# Nanobody design review: antirestriction protein

The target is an antirestriction protein from Alphaproteobacteria: MEFLPKLFGTSLTIIGENSVYTFMEQLCSDYNGGFWQFFETDDGALYMAPDGPARMKLAWDGNGFEGEMSNDAAGIIATLFALSHMSMAFRGADQLAEHYHRLLDFAAEHEDSRMIFAAID

The starting nanobody, numbered sequentially like the target, is: QVQLQESGGGLVQAGGSLRLSCVASGRIFSLYYMVWFRQAPGKERKFVAAIGSNGTSAAESVKGRFTISRDNAKNTVHLQMNSLKPEDTAVYYCHSVDLLSNKEYWGKGTQVTVSS

The predicted pose of the binder on its target:
Amino acid sequence: MEFLPKLFGTSLTIIGENSVYTFMEQLCSDYNGGFWQFFETDDGALYMAPDGPARMKLAWDGNGFEGEMSNDAAGIIATLFALSHMSMAFRGADQLAEHYHRLLDFAAEHEDSRMIFAAID
Amino acid sequence: QVQLQESGGGLVQAGGSLRLSCVASGRIFSLYYMVWFRQAPGKERKFVAAIGSNGTSAAESVKGRFTISRDNAKNTVHLQMNSLKPEDTAVYYCHSVDLLSNKEYWGKGTQVTVSS
Repeated sequence: MEFLPKLFGTSLTIIGENSVYTFMEQLCSDYNGGFWQFFETDDGALYMAPDGPARMKLAWDGNGFEGEMSNDAAGIIATLFALSHMSMAFRGADQLAEHYHRLLDFAAEHEDSRMIFAAID
Repeated sequence: QVQLQESGGGLVQAGGSLRLSCVASGRIFSLYYMVWFRQAPGKERKFVAAIGSNGTSAAESVKGRFTISRDNAKNTVHLQMNSLKPEDTAVYYCHSVDLLSNKEYWGKGTQVTVSS
């Protein structure tokens, strides 16, 4: 199965991909598009991350978060925001909540875990 | 505060068509998705179709028969329902979630009844 249908489900693939980009646009004022990579971890967590720049500055007005982290961590943050939001918008699509929690488990061991958990708090 | 109001429901014979509308009002600038759900008597609320800024989605059971569209100037989303079947009988709800606060909004629903 292709990555995006695996992450969001076949019917929500287009909306899901665009949600991640939309959240990145809201989180990162310097964000200007670019290429993204897709990641599946050994424990089955799924996330998207921009190719660069290597350090990114994110902010979220909803919880007052501001921070600088790797592009990989920024991608995890954007993916978590999208999965959380979509799990409420598309109630009944239980895979979104399952993927959210699996990605949280991966994020707990991430080098930037403090920053990730601060962003989504 | 956001309010969602559905309209356009009614009684129709199998094979007929209806067009539902959902008008959003209030502080709606952070509502990036509009989603239609339906609930048949005694059953769970189920996804029907959704429209975002750059895409649409529909449940497999309605694909090809229902089309979702958006009029941003009027903050209105439409669900065009063609080739209606008795199993489409339900209350249809408009739903959205605020991007910034994650607050959920539901309309009051509009009844669609398809007679055989």

All structures and outcomes here come from computer prediction, and none has been measured in the laboratory.

## CDR3 and its neighbours

The first candidate puts aspartate in place of the binder's Leu100, which rests against the target's Trp60. Predicted binding is much weaker. The aspartate only grazes target Trp60 and Gly62, and although small contacts appear elsewhere, binder Asn102 loses its hydrogen bond to target His85. A short, charged side chain probably covers the indole ring poorly.

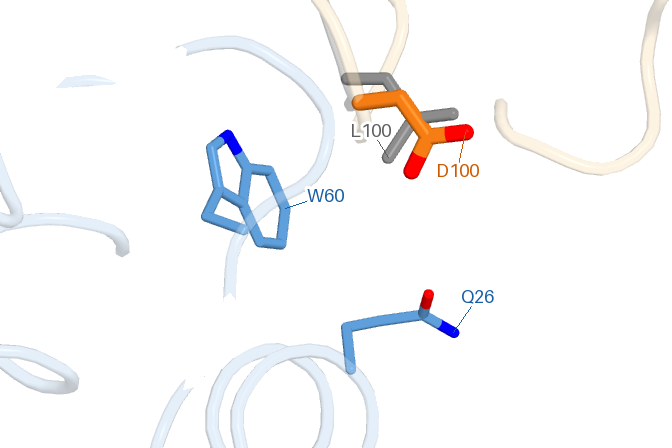
Aspartate in place of Leu100 near target Gln26 and Trp60, with the old side chain gray, the new one orange and target residues blue. The close-ups each come from a single predicted structure, whose polar contacts are dashed; the text counts only contacts that most of the models share.

Next comes glutamate in place of Val97, which nestles against the target's His85, Met88 and Ala89. This candidate is far less likely to bind, by the model, and has no reliable docked position. Burying a charge in that largely nonpolar patch is presumably costly.

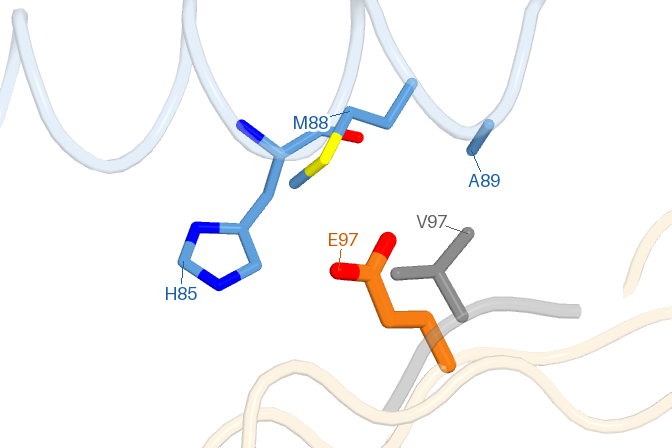
Glutamate in place of Val97, with target His85, Met88 and Ala89.

Phenylalanine in place of His95 alters a residue that hydrogen-bonds to the target's Met88 backbone and touches Ala89. The result is expected to be a much weaker binder, and its placement is uncertain. Phenylalanine cannot make that hydrogen bond, and its larger ring may also crowd the site.

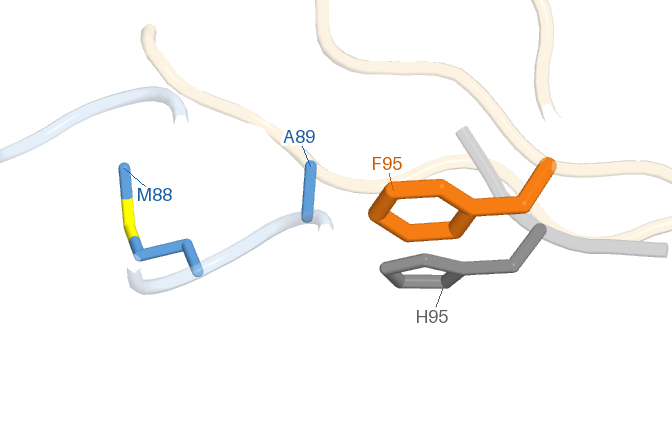
Phenylalanine in place of His95, with target Met88 and Ala89.

Another candidate combines leucine in place of Ala50, proline in place of Asn54, glutamine in place of Thr56 and tryptophan in place of Leu100. The originals respectively touch the target's Phe90, touch Asn18, graze Ile15 and cover Trp60. Predicted binding is far weaker, with no dependable complex. Added bulk or a proline-constrained CDR2 could be responsible, but no replacement is isolated.

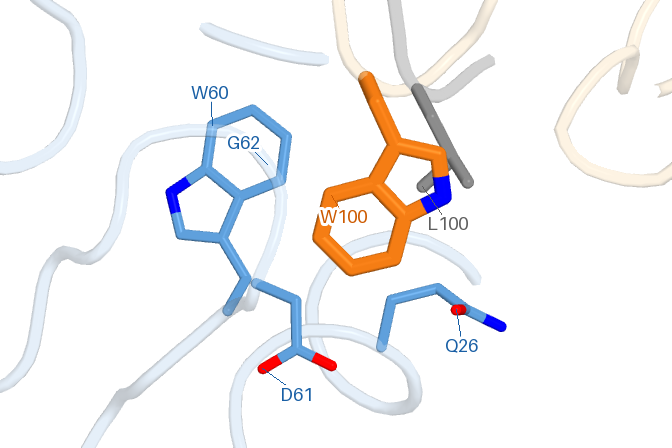
Tryptophan in place of Leu100, with target Gln26, Trp60, Asp61 and Gly62.

Tyrosine in place of Asn54, which meets target Asn18, is paired with isoleucine in place of Leu100, against target Trp60. Predicted binding is stronger, and the current lead now carries both replacements. Each keeps its partner, while at target His85 a hydrogen bond from the binder's Val97 backbone appears and the one from Asn102 disappears. Tyrosine may offer a broader packing surface, though the credit cannot be divided.

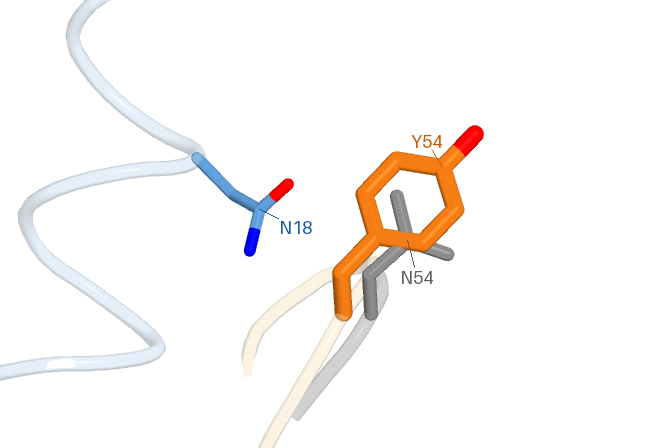
Tyrosine in place of Asn54, beside target Asn18.

## Across the three loops

The next candidate has histidine in place of Tyr54, glutamine in place of Gly55, isoleucine in place of Ser57 and valine in place of Ile100. On the target, the outgoing residues respectively touch Asn18, skim Ile14 and Ile15, hydrogen-bond to the Ser11 backbone and cover Trp60. By the model, it is much less likely to bind. Gln55 and Ile57 find new packing around target Ile15, but the hydrogen bond goes, His54 has no consistent partner and Val100 hardly reaches target Trp60. Binder Val35 also leaves target Phe90. These losses plausibly outweigh the gains.

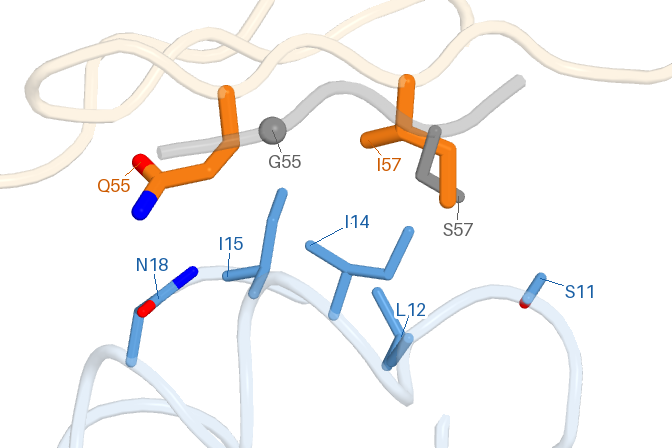
Isoleucine in place of Ser57 and glutamine in place of Gly55, with target Ser11, Leu12, Ile14, Ile15 and Asn18.

Histidine in place of Tyr32, tyrosine in place of Val97, histidine in place of Leu99 and aspartate in place of Glu104 arrive together. In the current lead, Tyr32 touches target Thr22, Val97 sits on target His85, Met88 and Ala89, Leu99 meets target Phe23, Gln26 and His85, and Glu104 forms a salt bridge with target Arg91. Predicted binding is much weaker, and the model cannot settle on an arrangement. Crowding at 97 and a shorter reach at 104 are possible causes.

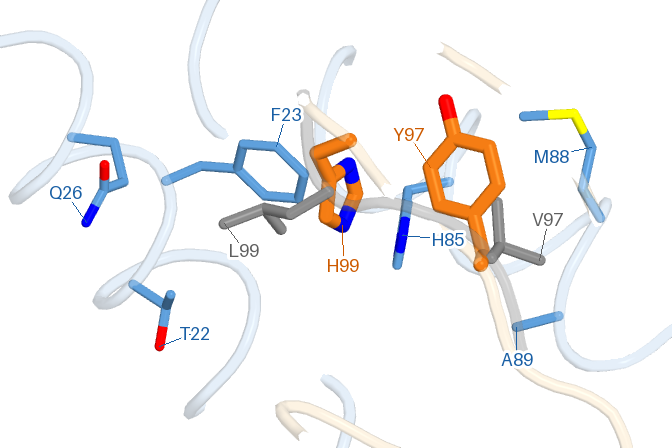
Histidine in place of Leu99 and tyrosine in place of Val97, overlaid on the earlier design's pose, with target Thr22, Phe23, Gln26, His85, Met88 and Ala89.

Leucine in place of Tyr32 is then tried alone, at the contact with target Thr22. This candidate is expected to be a stronger binder and becomes the current lead. Leucine touches the same threonine, so the contacts do not explain the gain. A compact nonpolar side chain may simply fit the helix better.

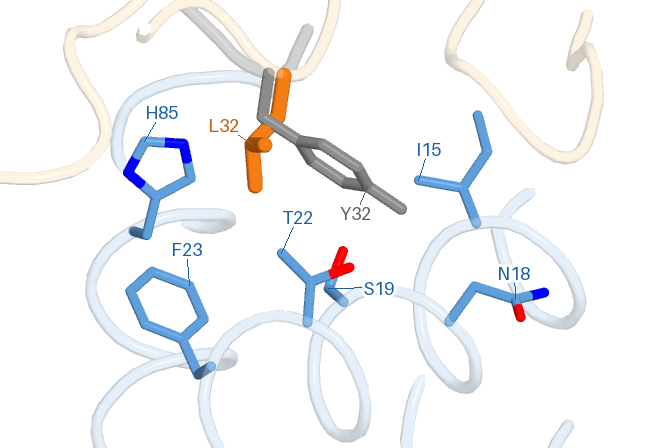
Leucine in place of Tyr32, with target Ile15, Asn18, Ser19, Thr22, Phe23 and His85.

The following candidate takes glutamate in place of Tyr33, threonine in place of Val97, phenylalanine in place of Asn102 and glutamine in place of Glu104. Tyr33 hydrogen-bonds to the target's Ser19 and lies against Ile15, His85, Met86, Ala89 and Phe90. The other three all touch target Met88, with Asn102 also bonding to target His85 and Glu104 pairing with target Arg91. Binding is far less likely, by the model, and no credible pose emerges. Losing the ring, hydrogen bonds and salt bridge together probably removes too much support.

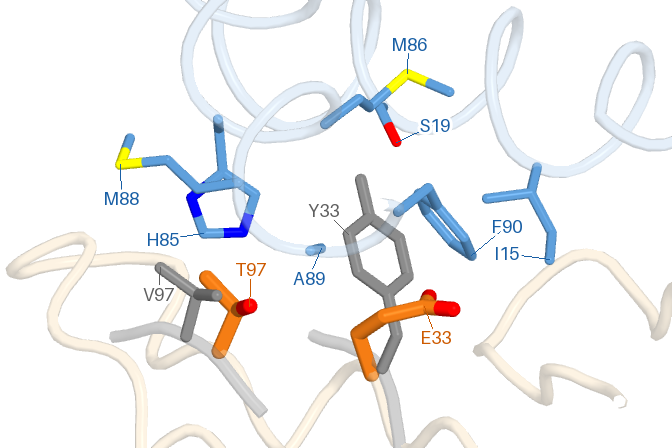
Glutamate in place of Tyr33 and threonine in place of Val97, overlaid on the earlier design's pose, with target Ile15, Ser19, His85, Met86, Met88, Ala89 and Phe90.

Methionine in place of Gly52 and leucine in place of Gly55 add side chains where the binder has little or no target contact. With them come methionine in place of Leu99, which touches target Phe23 and Gln26, and aspartate in place of Asn102, which engages target His85 and Met88. Predicted binding is stronger, and all four pass into the current lead.

Met52 now covers target Ile15 and Asn18, and Leu55 covers target Ile14 and Asn18, while binder Tyr54 leaves that asparagine. Met99 extends its reach to target Thr22 and Trp60, and Asp102 keeps the asparagine's contacts. Broader nonpolar coverage is a likely explanation for the combined gain.

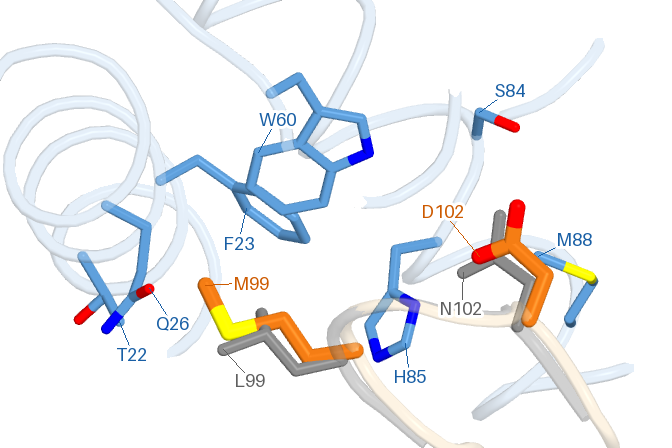
Methionine in place of Leu99 and aspartate in place of Asn102, with target Thr22, Phe23, Gln26, Trp60, Ser84, His85 and Met88.

## CDR2 and the target's Ser11 and Phe90

Glycine in place of Ser57, which hydrogen-bonds to the target's Ser11 backbone, accompanies serine in place of Ala58, which only brushes that residue. Predicted binding is essentially unchanged, so the current lead stays. Gly57 makes little contact, but the Ser58 backbone now bonds to target Ser11 and binder Phe47 reaches target Leu12, perhaps compensating.

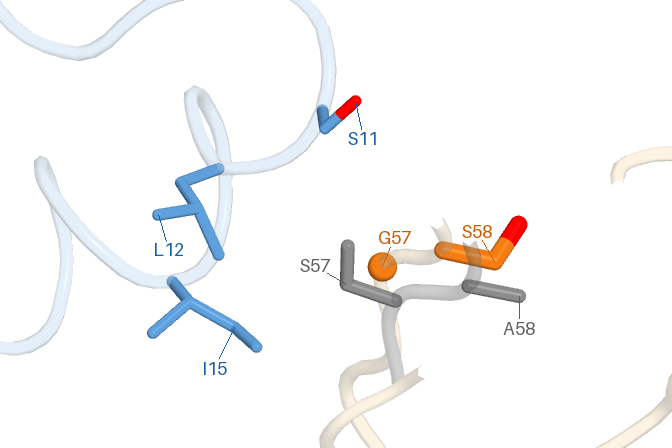
Glycine in place of Ser57 and serine in place of Ala58, with target Ser11, Leu12 and Ile15.

Phenylalanine in place of Ala50 enlarges a residue that lies against target Phe90. The candidate is expected to be a much weaker binder. The ring adds contacts with target Leu12 and Ile15, yet binder Ser57 loses its hydrogen bond and binder Glu104 comes away from target Met88. The bulk seems to push the partners out of register.

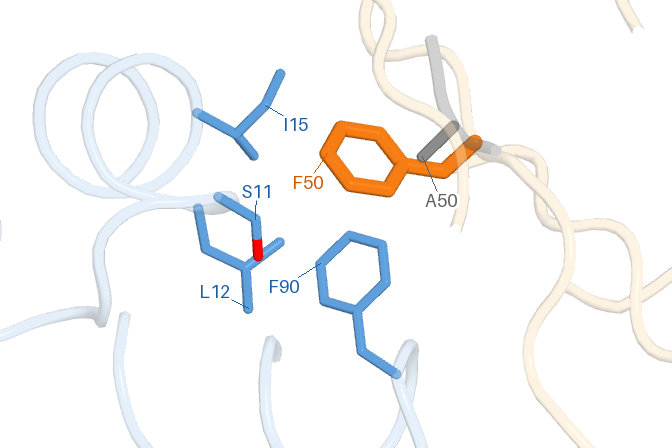
Phenylalanine in place of Ala50, with target Ser11, Leu12, Ile15 and Phe90.

## The central helices and the rim

One candidate brings alanine in place of Leu32, lysine in place of Tyr33, leucine in place of Val97 and phenylalanine in place of Met99. The outgoing residues span the target's central surface: Thr22, the pocket between Ile15 and Phe90, the Met88 patch and the stretch from Phe23 to Trp60, respectively. Predicted binding is far weaker, without a trustworthy pose. A buried lysine is one suspect among several.

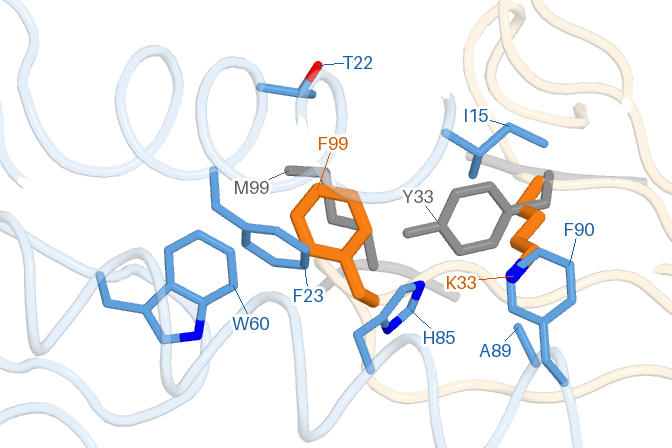
Phenylalanine in place of Met99 and lysine in place of Tyr33, overlaid on the earlier design's pose, with target Ile15, Thr22, Phe23, Trp60, His85, Ala89 and Phe90.

Another uses methionine in place of Tyr33, methionine in place of Leu55, leucine in place of Met99 and arginine in place of Glu104. The old residues' target partners include Ser19, Ile14, Trp60 and Arg91, respectively. The model finds it much less likely to bind and cannot place it confidently. Earlier leads tolerate Leu99, so likelier causes are the missing tyrosine and a positive charge facing target Arg91.

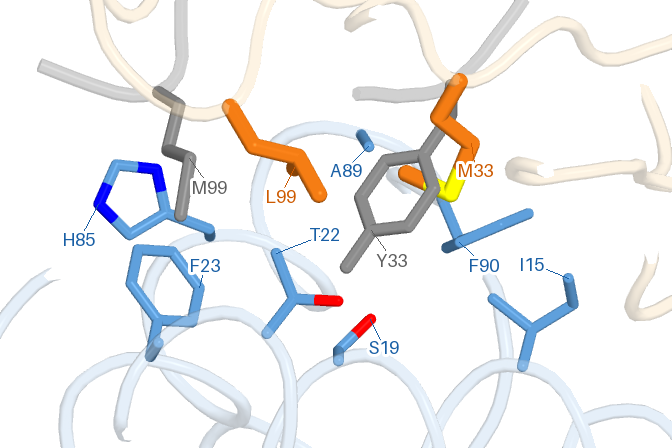
Methionine in place of Tyr33 and leucine in place of Met99, with target Ile15, Ser19, Thr22, Phe23, His85, Ala89 and Phe90.

Serine in place of Tyr33, leucine in place of Met52, isoleucine in place of Ser57 and phenylalanine in place of Met99 alter residues that fill the central pocket, cover target Ile15 and Asn18, bond to target Ser11 and reach target Thr22 and Trp60. Predicted binding is much weaker. Ser33 hydrogen-bonds to target His85 but offers none of the ring's packing, and binder Asp102 loses its bond to that histidine. Leu52, Ile57 and Phe99 all find contacts, apparently too little to offset the emptied pocket and lost bonds.

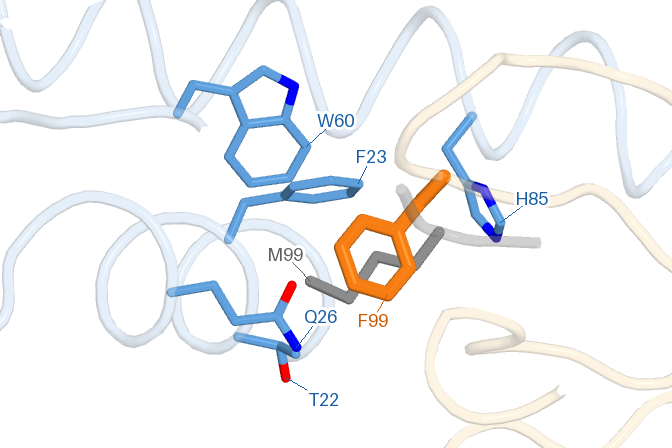
Phenylalanine in place of Met99, with target Thr22, Phe23, Gln26, Trp60 and His85.

Tyrosine in place of Ala58, which skims target Ser11, comes with leucine in place of Ile100, against target Trp60. Predicted binding is about the same, and neither replacement is kept. Tyr58 remains peripheral and Leu100 still covers the tryptophan, suggesting that either leucine or isoleucine serves there.

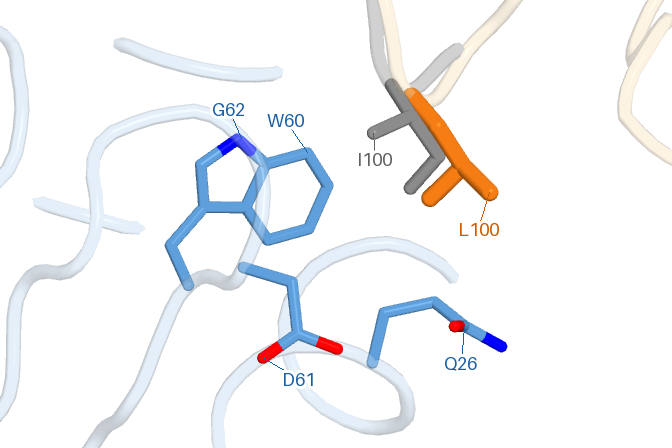
Leucine in place of Ile100, with target Gln26, Trp60, Asp61 and Gly62.

## What the predictions favor

The best design carries Leu32, Met52, Tyr54, Leu55, Met99, Ile100 and Asp102. It has a confidently modelled interface and is expected to be a much stronger binder than the starting nanobody: QVQLQESGGGLVQAGGSLRLSCVASGRIFSLLYMVWFRQAPGKERKFVAAIMSYLTSAAESVKGRFTISRDNAKNTVHLQMNSLKPEDTAVYYCHSVDMISDKEYWGKGTQVTVSS

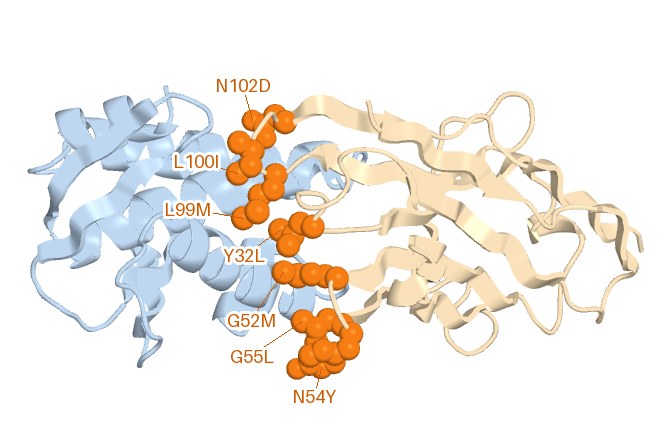
The final complex, with the target pale blue, the binder pale orange and side chains that differ from the start as orange spheres.

The predictions favor a core of binder Tyr33, His95 and Val97 against the target's His85 to Phe90 stretch, with a small Ala50 leaving room for target Phe90 beside binder Val35, Phe37 and Phe47. Every candidate that changes Tyr33 fares poorly, though each also carries other replacements.

Around that core, they favor aliphatic side chains: leucine at 32 for target Thr22, and leucine or isoleucine at 100 for target Trp60. Met52, Leu55 and Met99, supported only as a group with Asp102, extend the coverage. The favored polar links join binder His95 to the target's Met88 backbone, binder 102 to target His85, binder Glu104 to target Arg91, and binder 57 or 58 to target Ser11.

The clearest things to avoid are negative charge at 97 or 100 and phenylalanine at 50 or 95. Extra contacts appear to be a poor trade when they displace existing ones.